# Side-chain swaps in a minibinder against a ribbon-helix-helix protein

This site asks a binder to cover nonpolar helical surface while accommodating the aspartates, arginines and exposed backbone around it. Burying the former is generally rewarding, but polar groups that lose water need new partners. The target is a predicted DNA-binding protein from Rhodospirillaceae that contains a ribbon-helix-helix domain, and the binder is a 79-residue, three-helix minibinder. All structures and binding effects described here are computed, and none has been measured.

Target sequence: MTIRKRSIVIAGHPTSVSLEDAFWDALADIARAEGRAVADIVTEVDARRAVEPASGPGNLSSALRVHILTWWRAQSRLVDPTTPPPPGDPLPSTDTPASRV

Starting binder sequence: SASEELLDFMKNWRLGEVPPEELEEMIELLEAFRRKFQTNFDPDAGPETEAERQELIRAFAEFMASLDKRIDYLKRRLQ

In silico complex, binder last:
Amino acid sequence: MTIRKRSIVIAGHPTSVSLEDAFWDALADIARAEGRAVADIVTEVDARRAVEPASGPGNLSSALRVHILTWWRAQSRLVDPTTPPPPGDPLPSTDTPASRV
Amino acid sequence: SASEELLDFMKNWRLGEVPPEELEEMIELLEAFRRKFQTNFDPDAGPETEAERQELIRAFAEFMASLDKRIDYLKRRLQ
């Protein structure tokens, strides 16, 4: 089991993120599937948690792990057929049928 | 990576639409992905509160269960 720390610049601020290798790999594949940089996804998660009670750098890493697990579970082709797709999705990339990079 | 290859398969087919000749490979990819998370998860490494820790553990358990459902589905097709 390996935790790896990486420095990611978020809105001009270097930020330390610590994830297991499996989570780093899965995050990279989310970025590829959505046509986004890893840093853009991390920035989005960080911005989302800023409107919630935040408790420091460890909190961002935990929020990222939850985001990664939730994203993979919510893939419509992989989820239980009784689970409806999320409503009000503003990004075309949530369906990513057009992405074949 | 195994997860990239999984996404490529899933973009092309739903679980019921995987060609029979691809079933064993898809099962192997899902099992490898599952093993990677099973051996690589540390719920104590990030959370600062017990509530955050429990949320992470719950999200992980639900994710693993969803992988198990997919693997079981494809294995039944293989019979």

Each variant is made from and compared with the parent, the best design up to that point. Target residues are labeled as such, and all others belong to the binder.

## Variant 1

M10→Q + N40→L + R70→I gives a far poorer predicted binder, with no reliable pose. In the parent, loop residue N40 hydrogen-bonds to the backbone of target D21 and A22, which a leucine side chain cannot do. M10 and R70 both lie against target L78. Losing the amide is one plausible cost, but the swaps cannot be judged separately.

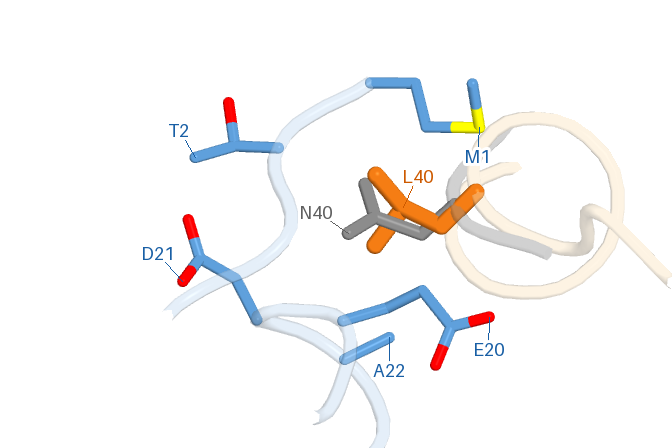
N40→L overlaid on the parent's pose near target E20, D21 and A22, with the old side chain gray, the new one orange and target residues blue. Dashes in these pictures mark polar contacts in a single prediction; the text follows the consensus of the predictions, so the two can differ.

## Variant 2

With K11→L + F60→R + F63→Y, predicted affinity falls sharply. F60, in helix 3, rests on target L69, whereas arginine only grazes it and brings charge toward a nonpolar patch, a likely penalty. Y63 keeps the contacts with target L69 and W72 and adds target R73. Position 11 stays peripheral, while N40 loses its hydrogen bond to target D21.

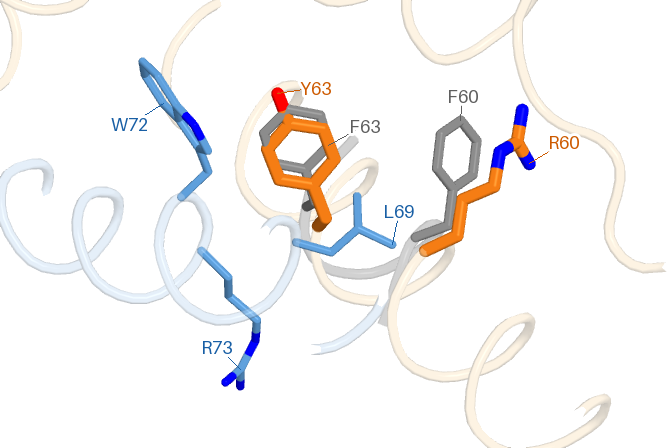
F63→Y and F60→R beside target L69, W72 and R73.

## Variant 3

L15→I + K36→R + F37→W is computed to be unfavorable. W37, in helix 2, meets the same residues as phenylalanine: target A22, F23, A26 and L69. R36 keeps the salt bridge to target D25 but leaves target A22, and I15 reaches target V79. The loop after helix 2 loses hydrogen bonds from N40 to target D21 and from D42 to target E20, perhaps because the larger indole displaces it.

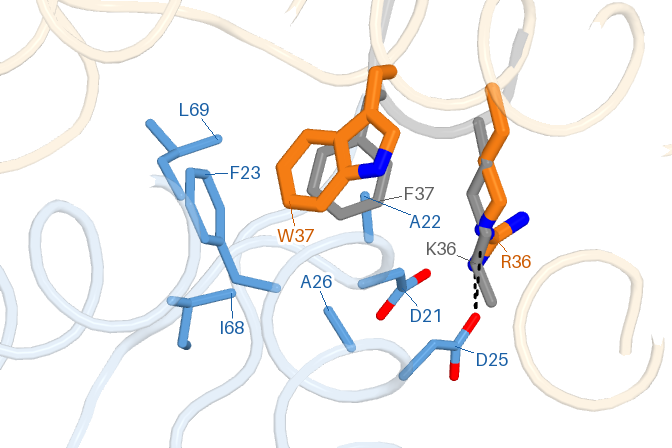
F37→W and K36→R with target A22, F23, D25, A26 and L69.

## Variant 4

Predicted affinity drops steeply for M10→D + F37→M + F63→Q, and no dependable pose emerges. The parent's F37 and F63 both bear on target L69, with F63 also covering target W72. A flexible thioether and a polar amide probably replace these flat rings badly, while aspartate puts charge where M10 meets target L78.

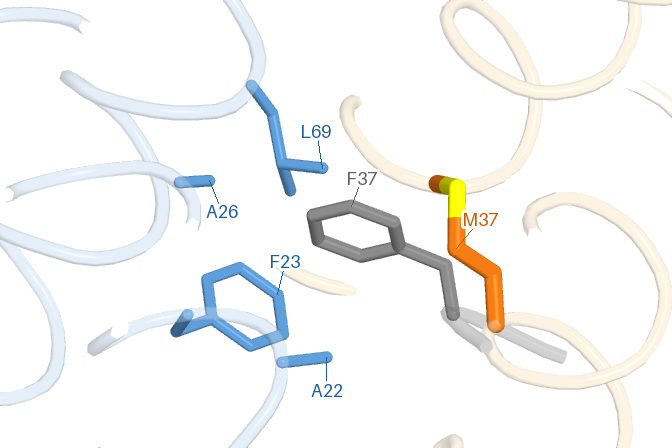
F37→M superimposed on the parent's pose among target A22, F23, A26 and L69.

## Variant 5

K36→R + A45→H + E48→N is a better predicted binder and becomes the parent. R36, like lysine, pairs with target D25 and touches target A22. In the loop, H45 retains alanine's contact with target I3, extends to target S18 and hydrogen-bonds through its own backbone to target R65. N48 gives up glutamate's hydrogen bond to target S55 and only brushes target N59. The broader reach of histidine is a plausible source of the gain, though no swap is isolated.

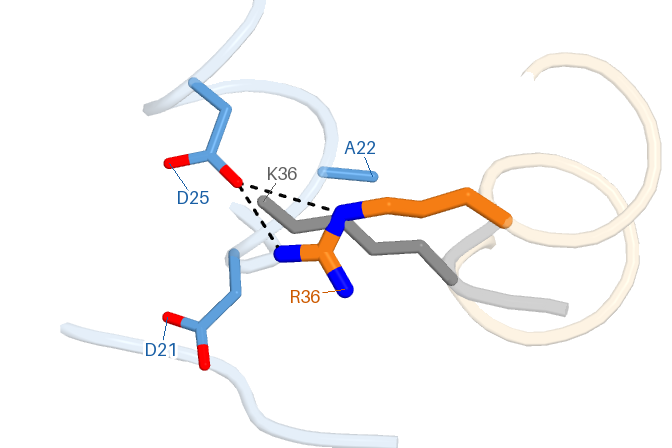
K36→R next to target D21, A22 and D25.

## Variant 6

S3→L + R14→A + F37→G is computed to be strongly unfavorable and cannot be placed with confidence. Glycine removes the ring that covers target A22, F23 and L69, and it tends to destabilize helices. Leucine cannot reproduce the side-chain hydrogen bond from S3, in helix 1, to target D29. R14 has little contact to lose.

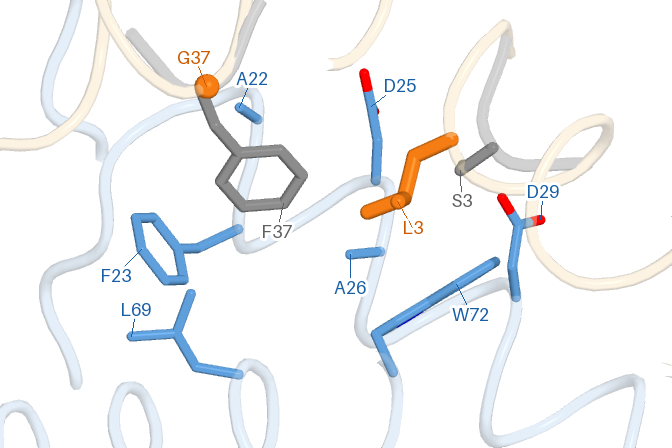
S3→L and F37→G laid onto the parent's pose near target F23, D29, L69 and W72.

## Variant 7

F33→L + F41→L + R77→Q lowers predicted affinity greatly and shifts the pose. L33 still meets target W72, loop residue L41 still meets target F23, and position 77 has no steady contact before or after. The contacts therefore explain little, although leucine may cover these aromatic partners less fully than phenylalanine does.

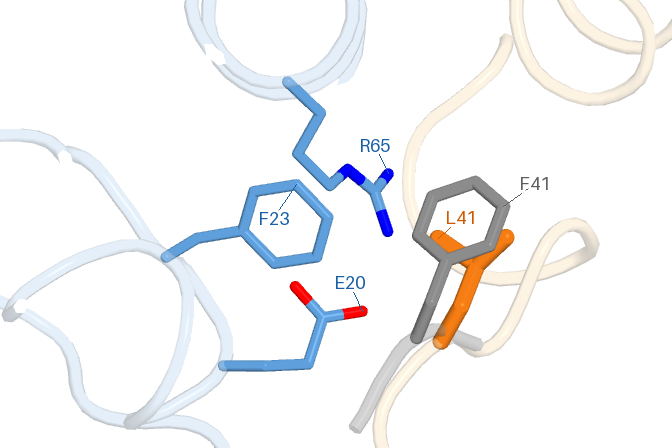
F41→L beside target E20, F23 and R65.

## Variant 8

A much poorer predicted binder results from F37→Y + F60→L + F63→Y, with no trustworthy pose. These seemingly conservative swaps all alter side chains that converge on target L69. Tyrosine hydroxyls need room and hydrogen-bond partners, which this nonpolar cluster may not provide, and leucine reshapes the cluster further.

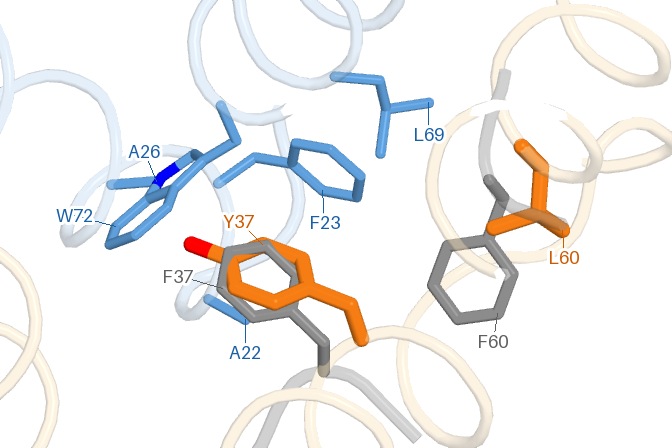
F37→Y and F60→L around target F23, A26, L69 and W72.

## Variant 9

S3→N + N40→Q + Y73→L leaves predicted affinity essentially unchanged, so the parent stays. N3 still hydrogen-bonds to target D29 but leaves target W72. Q40 preserves the bonds to the backbone of target D21 and A22, suggesting that a longer amide can serve there. Neither residue at 73 makes steady contact. In a shifted pose, K69 gains a salt bridge to target D80, while F37 loses target L69 and E4 loses its backbone bond to target D29. These changes may offset one another.

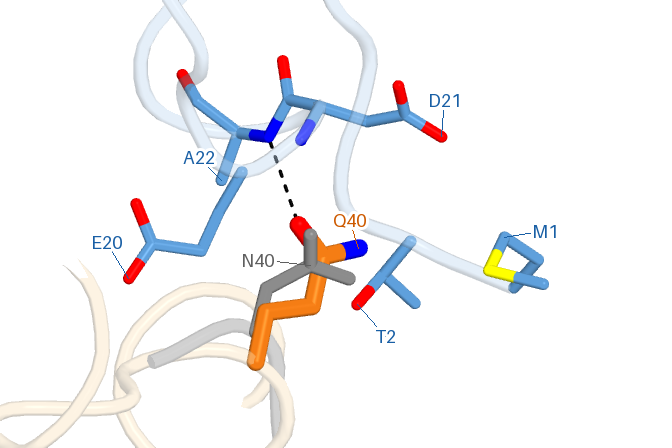
N40→Q with target T2, E20, D21 and A22.

## Variant 10

For F33→I + R36→A + N48→L, predicted affinity falls a long way and the pose moves. The β-branched I33 no longer holds target W72, and alanine at 36 abolishes the salt bridge to target D25. L48 only skims target G58, S62 and R65, and E62 loses its salt bridge to target R73. Weaker anchoring of helix 2 is a reasonable interpretation.

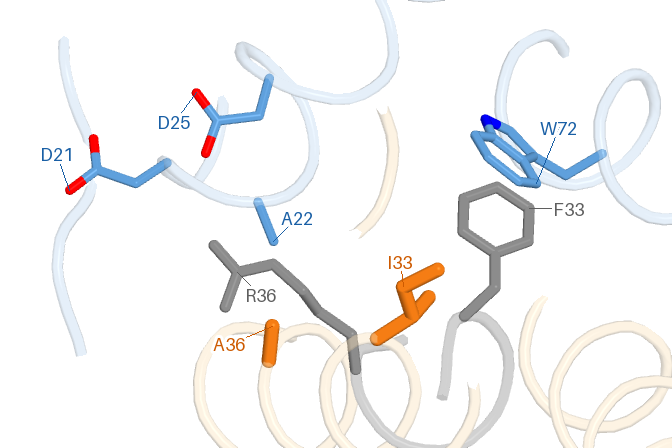
R36→A and F33→I near target A22, D25 and W72.

## Variant 11

M10→D + F41→R + R70→L is computed to be highly unfavorable, and its placement is uncertain. In this parent, M10 lies against target Q75, F41 lies against target F23, and R70 has no steady partner. Replacing nonpolar contact residues with charged ones probably imposes a desolvation cost.

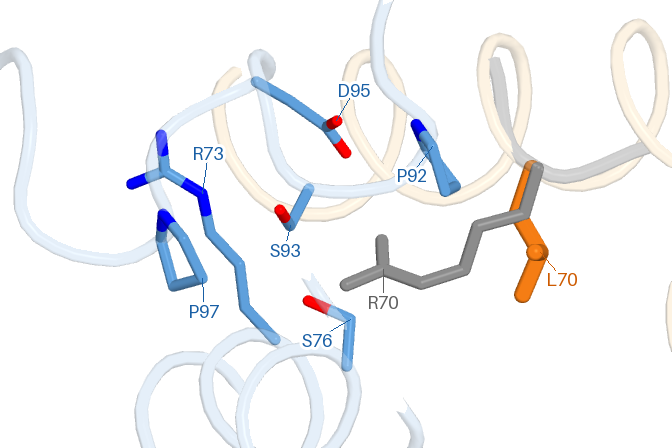
R70→L overlaid on the parent's pose near target R73, S76 and P92.

## Variant 12

L7→F + F37→Q + K69→L yields a far poorer predicted binder that lacks a reliable pose. The parent's L7 sits against target D29, W71 and W72, where a rigid ring might crowd its neighbors. Glutamine at 37 would put an amide against the nonpolar target A22, F23 and L69. K69 has no steady contact to forfeit.

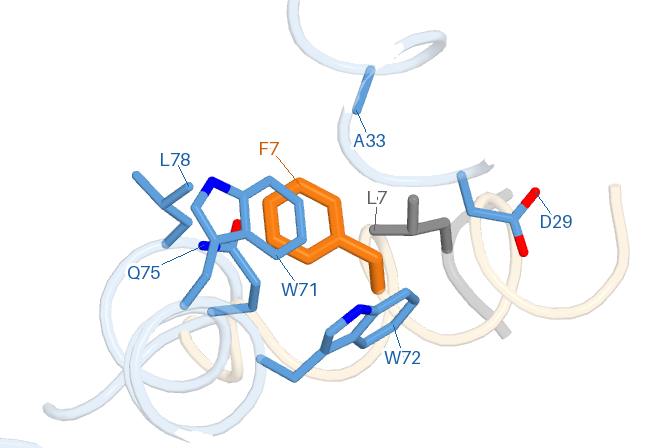
L7→F superimposed on the parent's pose beside target D29, W71 and W72.

## Variant 13

Predicted affinity rises with S3→N + F33→M + P47→V, and these swaps are carried forward into the new parent. N3 keeps the hydrogen bond to target D29 and rests against both it and target W72. M33 maintains contact with target W72, so a ring is not required here, and its unbranched chain may adapt better than leucine or isoleucine.

V47, like proline, makes only glancing contact. In the shifted pose, however, neighboring G46 forms a backbone-to-backbone hydrogen bond with target S62, possibly because removing proline frees the loop. L7 gains target Q75 and R76 gains target P85, while E4 loses its backbone bond to target D29. The credit belongs to the combination.

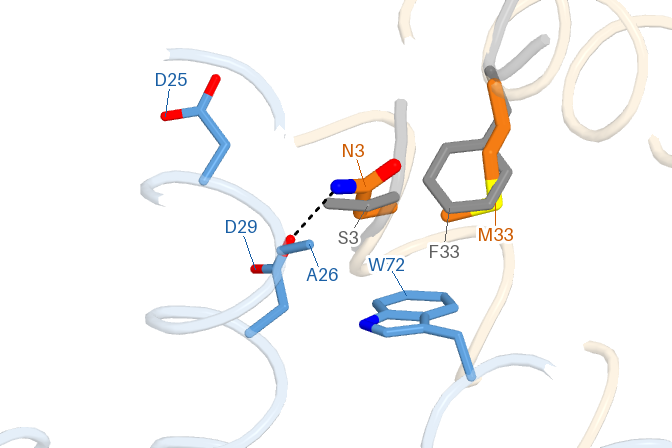
S3→N and F33→M with target D25, A26, D29 and W72.

## Variant 14

L15→R + F60→L + L78→M is computed to be roughly neutral and is not retained. L60 still contacts target L69, which suggests that leucine is tolerable here and points toward the tyrosines as the difficulty in variant 8. R15 loses leucine's contact with target L78, and M78 has no steady partner. M10 and W13 gain target V79 and G46 bonds to target R65, perhaps balancing contacts that helix 3 loses with target R73, S76 and P85.

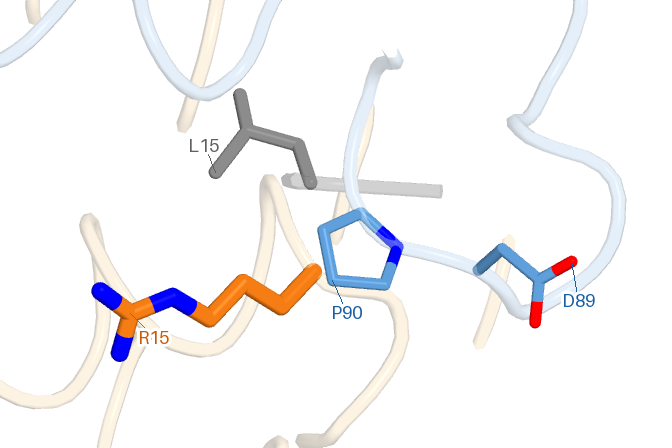
L15→R near target D89 and P90, with the parent laid onto the variant's pose.

## Variant 15

With F37→L + F63→D + L78→K, predicted affinity collapses and no convincing pose remains. Aspartate would bring a carboxylate to the surface of target L69 and W72 that F63 covers, probably a heavy cost. Leucine at 37 stays nonpolar but lacks the ring's breadth. L78 is only marginally involved in the parent's interface.

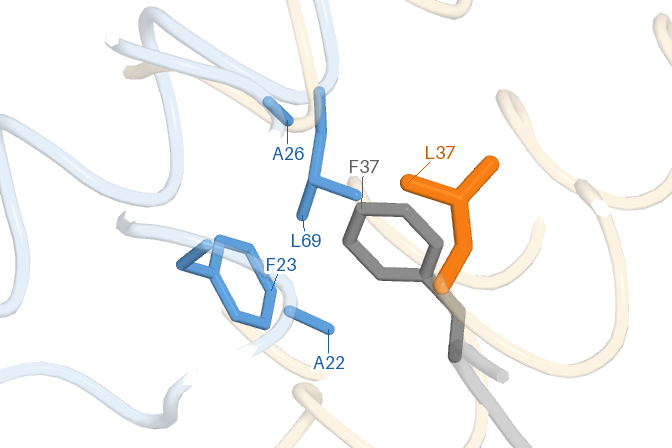
F37→L laid onto the parent's pose among target A22, F23, A26 and L69.

## Variant 16

F37→H + A59→L + Y73→L is a poorer predicted binder, with a shifted pose. The smaller, more polar H37 keeps target A22 and F23 but loses target A26 and L69. L59 adds target T70 to alanine's contacts with target V66 and L69, and its bulk may push the helices apart. L73 abandons target P84 and P85, which tyrosine contacts in this parent. Helix 1 also slips from some contacts with target W72 and Q75.

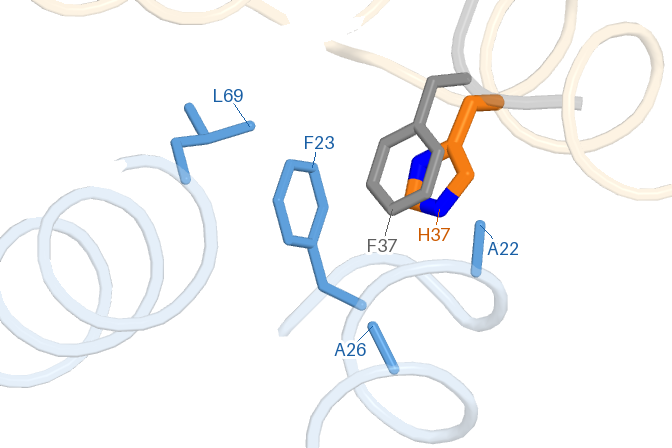
F37→H facing target A22, F23, A26 and L69.

## Variant 17

The combination F41→Y + A59→S + R70→F is computed to be unfavorable. Y41 and S59 keep their partners, target F23 and target V66 and L69 respectively, but each brings a hydroxyl to nonpolar surface. F70 reaches target V79 while forfeiting arginine's hydrogen bonds to target S76 and the backbone of target R73. Y73 and R76 also leave target P85. Both the added hydroxyls and the lost bonds could contribute.

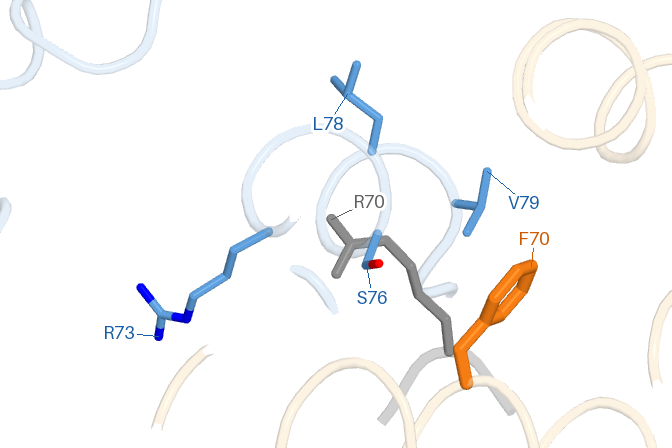
R70→F near target R73, S76, L78 and V79.

## Variant 18

R14→K + E55→R + S66→E makes a much poorer predicted binder, without a dependable pose. In the parent, R14 scarcely reaches target R77, E55 lies against target V66, and S66 lies against target R73. These contacts do not explain so large a loss. Reversing the charge at 55 near target R65, or placing another acid a turn from E62, might be disruptive.

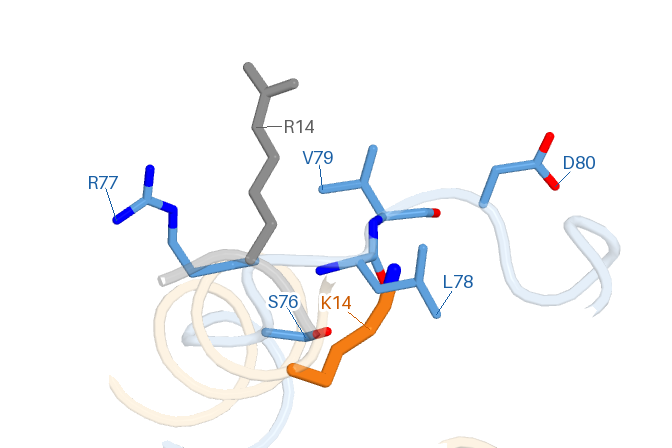
R14→K overlaid on the parent's pose near target S76, R77 and L78.

## The best design and what the predictions favor

Variant 13 is the best design overall. It carries S3→N + F33→M + K36→R + A45→H + P47→V + E48→N, is a better predicted binder than the start, and has a confidently modelled interface.

Final binder sequence: SANEELLDFMKNWRLGEVPPEELEEMIELLEAMRRRFQTNFDPDHGVNTEAERQELIRAFAEFMASLDKRIDYLKRRLQ

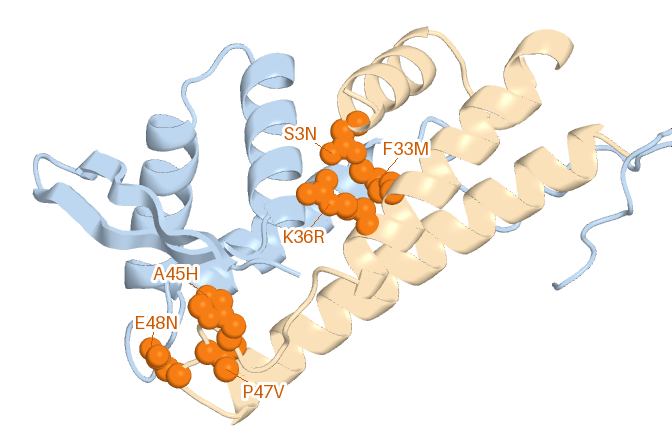
The final complex, with the target pale blue, the binder pale orange and side chains that differ from the start as orange spheres.

The predictions favor a nonpolar center, with F37 over target A22, F23, A26 and L69, F41 on target F23, and F63 across target L69 and W72. Every variant that replaces one of these rings is a poorer predicted binder, although each carries other swaps too. L7, M10 and M33 surround target W72, while L56 and a small A59 meet target V66. Position 60 appears to accept phenylalanine or leucine.

Around this center, the models favor matched polar groups: serine or asparagine at 3 for target D29, a cation at 36 for target D25, and an amide at 40 for the backbone of target D21 and A22. E62 pairs with target R73, and R70 bonds to target S76. The loop carrying H45 and V47 adds hydrogen bonds to target S18, S62 and R65.

The computed results argue against charges or hydroxyls in the nonpolar center, against branched aliphatic residues at 33, and against exchanging these polar partners for hydrocarbon side chains.